Side-chain changes in a nanobody against a phage SprT-like protein

The target was an SprT-like protein from an uncultured Caudovirales phage.

Target sequence: MRIRIANRTWSLDFVKASEMQSRANWGECDLPTARKPMMTVRRSLAPKAMLNVTVHEMLHACRPELSEEAVKDTADIIATALYKLGARITPPTV

Starting nanobody, numbered sequentially along the chain: QVQLVESGGGLVQAGGSLRLSCAASGYTISNSVMGWYRQAPGKERELVAGINTSDGPPYYADSVKGRFTISRDNAKNTVYLQMNSLKPEDTAVYYCAASKGSRIRFQYWGQGTQVTVSS

All structures and binding effects described here were predicted by computation, and none was measured.

Arg103Thr, in the nanobody's CDR3, gave a large predicted gain and became the reference. Arginine had formed salt bridges with target Glu28 and Asp30 and lain against Cys29, whereas threonine simply rested against Glu28. Elsewhere, binder Ile104 exchanged target Asp30 for His60, and binder Asp55 gained contact with Ala34 and a hydrogen bond to the Arg35 backbone. The smaller residue may have let the nanobody settle more favorably, outweighing the lost charge pairs.

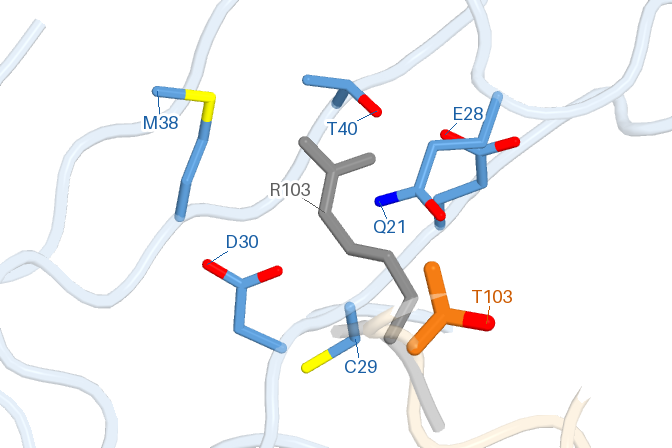
Arg103Thr near target Glu28, Cys29 and Asp30, with the old side chain in gray, the new in orange and target residues in blue. Only one of the repeated predictions is pictured each time, with dashes for its possible hydrogen bonds; the description keeps to bonds found in a majority of the models.

Ser102Lys, also in CDR3, was predicted to be harmless but no help, and the reference stood. Serine had bonded to target Gln21 through both its hydroxyl and its backbone. Lysine kept only the backbone hydrogen bond, suggesting that the hydroxyl contributed little.

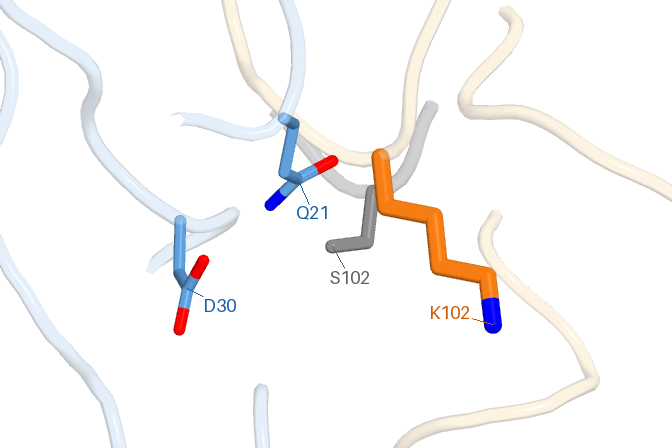
Ser102Lys with target Gln21 and Asp30.

With Tyr59Asp, in CDR2, the modelled interface deteriorated sharply, and the change was dropped. The tyrosine ring had lain against target Pro32 and Pro64, while the mutant could not be placed reliably on the target. A short, charged side chain was probably a poor substitute on this nonpolar surface.

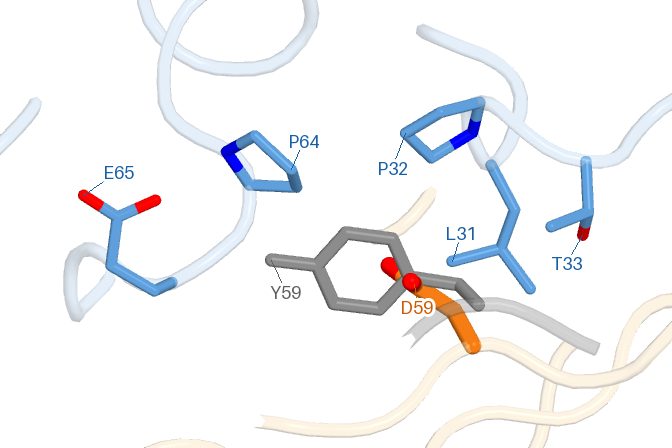
Tyr59Asp with target Leu31, Pro32 and Pro64.

The CDR2 mutant Ile51Thr ranked level with the reference and was not kept. Both side chains only grazed target Leu31. Binder Asp55 lost its contact with target Ala34 and its bond to the Arg35 backbone, while binder Asn52 gained contact with Leu31 and a hydrogen bond to Thr33. These shifts may have offset each other.

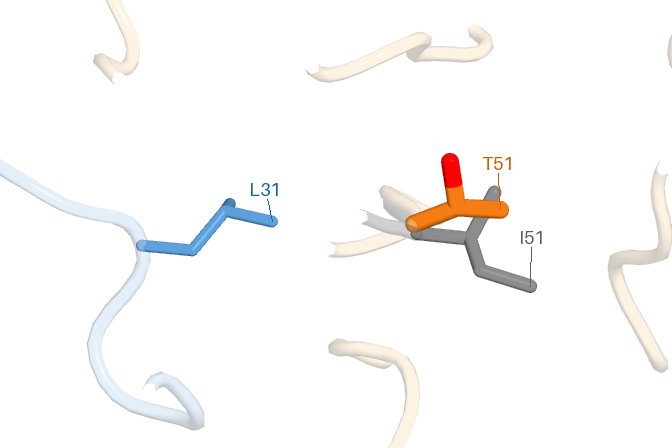
Ile51Thr with target Leu31.

Arg105Ser, in CDR3, brought a predicted loss, so arginine stayed. Its contact with target Asn25 gave way to a serine hydrogen bond with His60, and binder Thr103 gained a bond to the target's Cys29 backbone. The new bonds apparently did not make up for removing arginine from the Asn25 region.

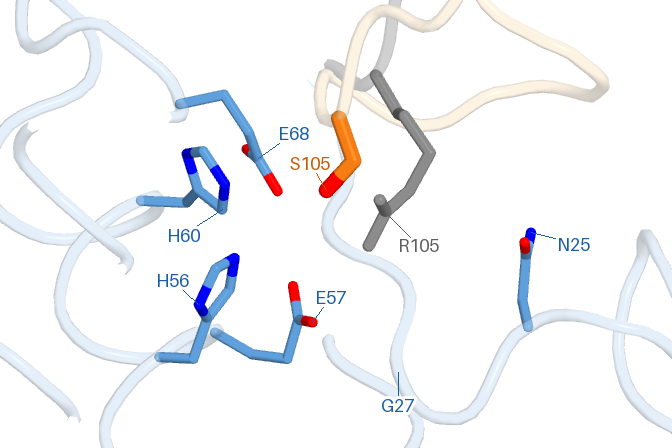
Arg105Ser with target Asn25, Gly27 and His60.

Asp55Met, in CDR2, ranked far lower and was discarded. Aspartate had touched target Ala34, hydrogen-bonded to the Arg35 backbone and formed a salt bridge with the Arg35 side chain. Methionine merely leaned on Arg35, presumably because its long, nonpolar side chain could not reproduce those polar interactions.

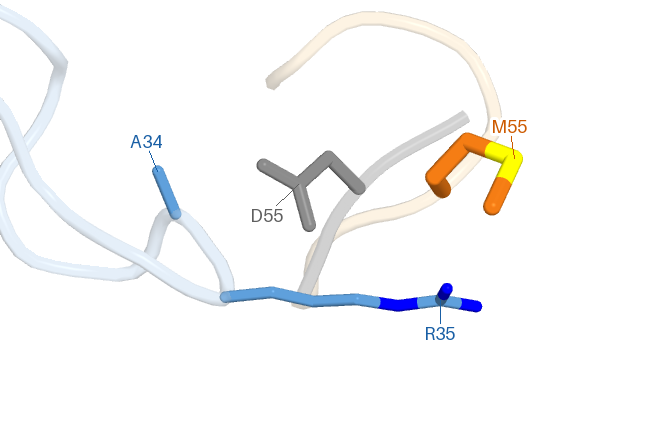
Asp55Met with target Ala34 and Arg35.

Asp55Tyr was plainly inferior by the score, leaving the reference unchanged. Tyrosine lost the aspartate's contacts and only brushed target Arg35. Binder Asn52 picked up target Leu31 and Thr33, but binder Tyr59 lost Pro32. Despite its hydroxyl, the bulky ring seemed unable to replace a short polar group here.

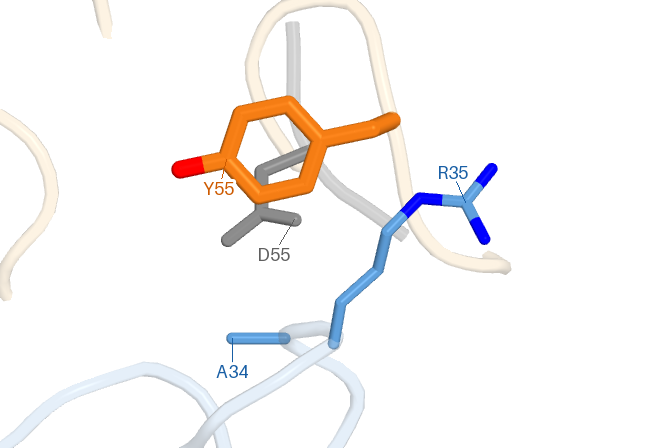
Asp55Tyr with target Ala34 and Arg35.

Ile104Met, in CDR3, ranked higher and joined Thr103 in the reference. The backbone hydrogen bond with target Cys29 persisted, but the residue's other contacts moved from Cys29 and His60 to Asp30, Leu31 and Pro64. Although binder Tyr59 lost contact with target Pro32, the longer, unbranched methionine probably reached the nonpolar surface of Leu31 and Pro64 more easily.

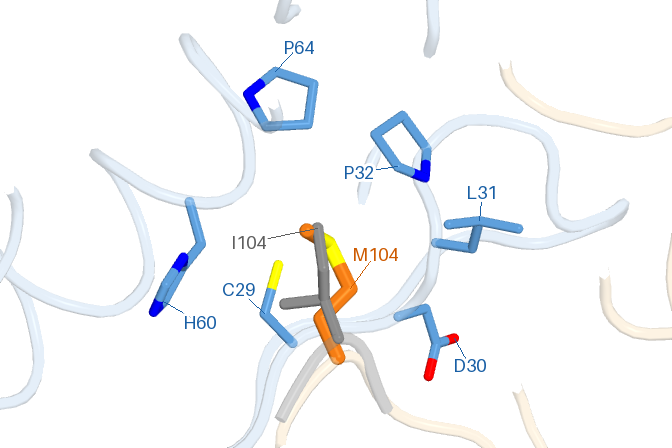
Ile104Met with target Cys29, Asp30, Leu31, His60 and Pro64.

Arg105Tyr was predicted to be harmful and was set aside. In the Met104 reference, arginine lay against target Asn25 and hydrogen-bonded to the Gly27 backbone. Tyrosine preserved only the Asn25 contact, and its rigid ring may have been ill suited to this polar site.

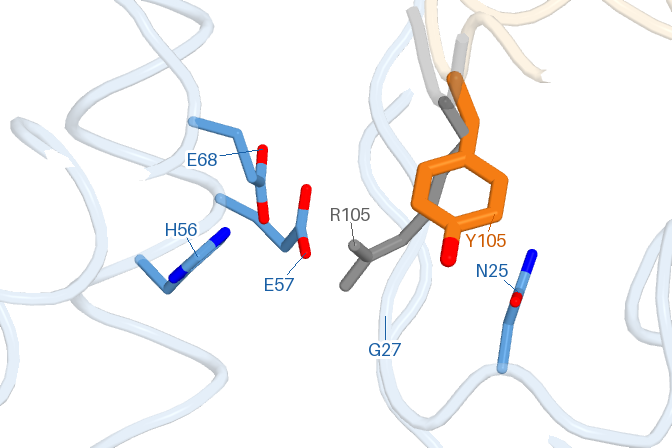
Arg105Tyr with target Asn25 and Gly27.

Arg105Lys left the ranking essentially unchanged, and arginine was retained. Lysine lacked the bond to target Gly27 and made only glancing contact with Asn25, Gly27, Glu57 and Glu68. That bond was therefore not indispensable, perhaps because a flexible positive side chain remained near the target's glutamates.

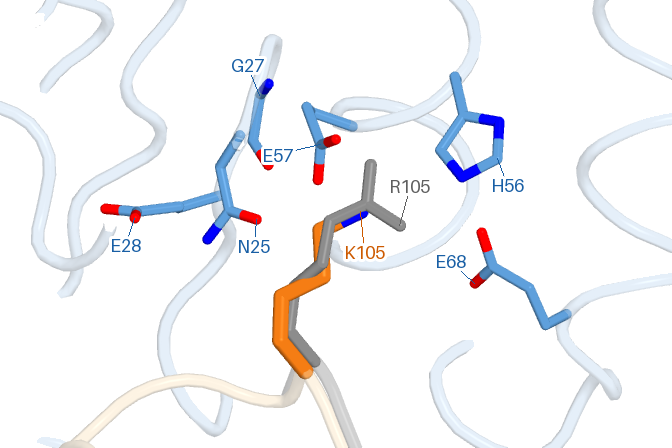
Arg105Lys with target Asn25, Gly27, Glu57 and Glu68.

A large predicted loss followed Tyr59Ile, which was rejected. Tyrosine had been resting on target Leu31 and Pro64, and with isoleucine the complex again had no dependable binding arrangement. Hydrophobicity alone thus appeared insufficient, and the reach or flat face of the ring probably mattered.

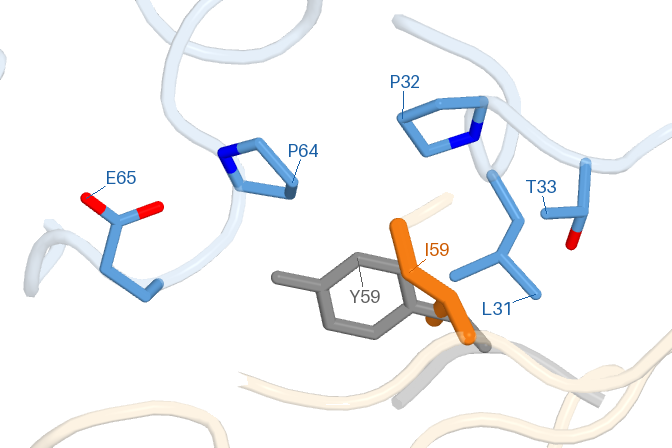
Tyr59Ile with target Leu31, Pro32 and Pro64.

Pro58Asn, in CDR2, ranked lower, so proline remained. Either residue made only marginal contact with target Thr33. Binder Asp55 lost target Ala34 and the Arg35 backbone bond, while binder Asn52 gained Leu31 and Thr33. The same exchange had been neutral in Ile51Thr, so the contacts did not explain the loss, although proline may have helped hold the loop's shape.

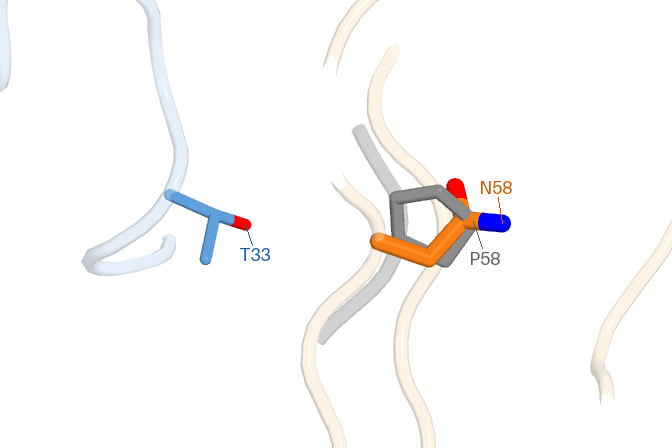
Pro58Asn with target Thr33.

The modelled interface deteriorated with Arg105Thr, which was not carried forward. Threonine gave up the Gly27 bond and only skimmed target Asn25, Gly27 and Glu28, though binder Met104 gained contact with Cys29. Like serine and tyrosine, it offered neither that bond nor a positive charge, a possible common cause of their losses.

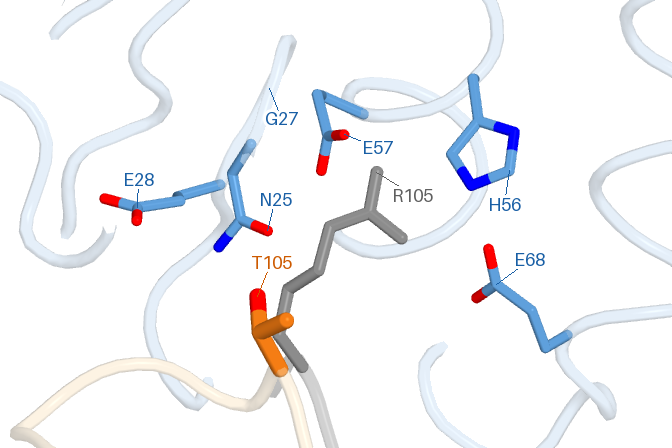
Arg105Thr with target Asn25, Gly27 and Glu28.

Ser102Glu made no appreciable difference by the score, and serine was kept. Glutamate retained the backbone bond to target Gln21 but not the side-chain bond, and binder Thr103 lost a contact with target Cys29. With either charge tolerated, position 102 seemed to act mainly through its backbone.

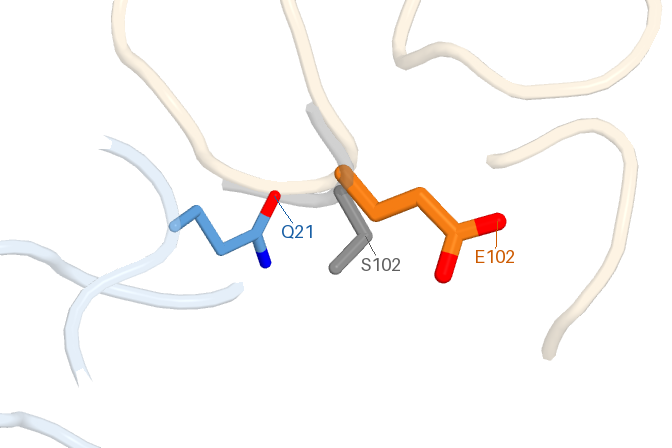
Ser102Glu with target Gln21.

Asp55Asn was predicted to be neutral and did not displace the reference. Asparagine reproduced both the contact with target Ala34 and the hydrogen bond to the Arg35 backbone, and aspartate had shown no salt bridge in this reference. Compact shape and hydrogen bonding therefore seemed more important than negative charge.

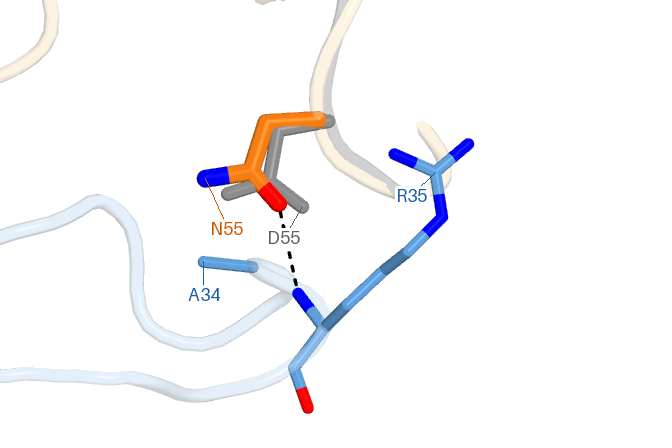
Asp55Asn with target Ala34 and Arg35.

Arg105Asn was predicted to be helpful and became the reference. Asparagine kept the hydrogen bond to the target's Gly27 backbone and lay against Glu28 instead of Asn25. Binder Met104 gained contact with target His60, and framework Arg45 formed a backbone-to-backbone bond with target Ser67. Making the Gly27 bond with a shorter side chain may have allowed a closer fit elsewhere.

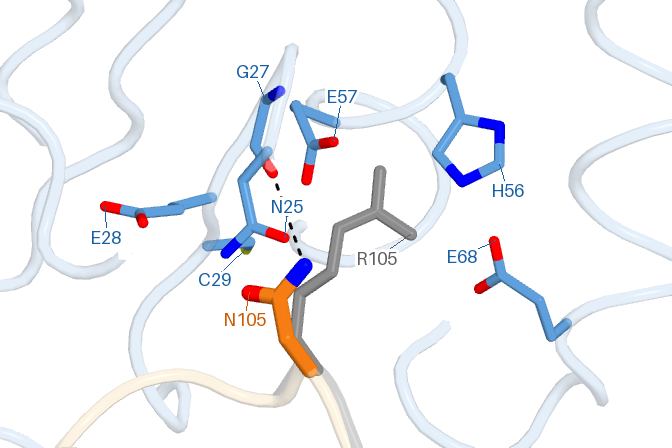
Arg105Asn with target Asn25, Gly27 and Glu28.

The best design overall was Arg103Thr + Ile104Met + Arg105Asn, which ranked far higher than the starting nanobody and had a confidently predicted interface.

Final sequence: QVQLVESGGGLVQAGGSLRLSCAASGYTISNSVMGWYRQAPGKERELVAGINTSDGPPYYADSVKGRFTISRDNAKNTVYLQMNSLKPEDTAVYYCAASKGSTMNFQYWGQGTQVTVSS

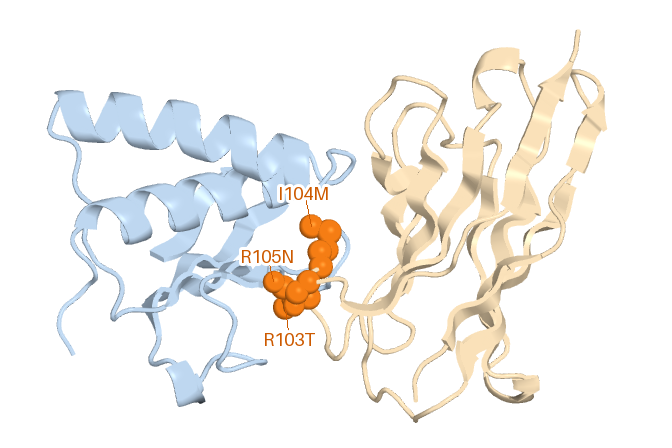
The final complex, with the target in pale blue, the nanobody in pale orange and the changed side chains as orange spheres.

Against this target, the predictions favored a CDR3 fitted closely along the strand from Gly27 to Cys29. At binder position 103, a small threonine was preferred to arginine despite the nearby acidic residues. At 104, a flexible, nonpolar methionine reached target Leu31, Pro32, His60 and Pro64 while its backbone paired with Cys29. At 105, asparagine bonding to the Gly27 backbone did best, arginine and lysine came next, and serine, threonine and tyrosine were disfavored.

In CDR2, the predictions favored the aromatic Tyr59 against target Leu31 and Pro64, a compact aspartate or asparagine at 55 for the Arg35 backbone, and proline at 58. The changes most to be avoided were aspartate or isoleucine at 59 and methionine at 55, where tyrosine was also disfavored. Binder positions 51 and 102 tolerated the changes tried. Binder Val33 against target Leu31, Pro57 against Thr33, and framework Glu44, Arg45 and Leu47 along the loop from Pro64 to Ser67 completed the modelled interface, but their side-chain preferences were not tested.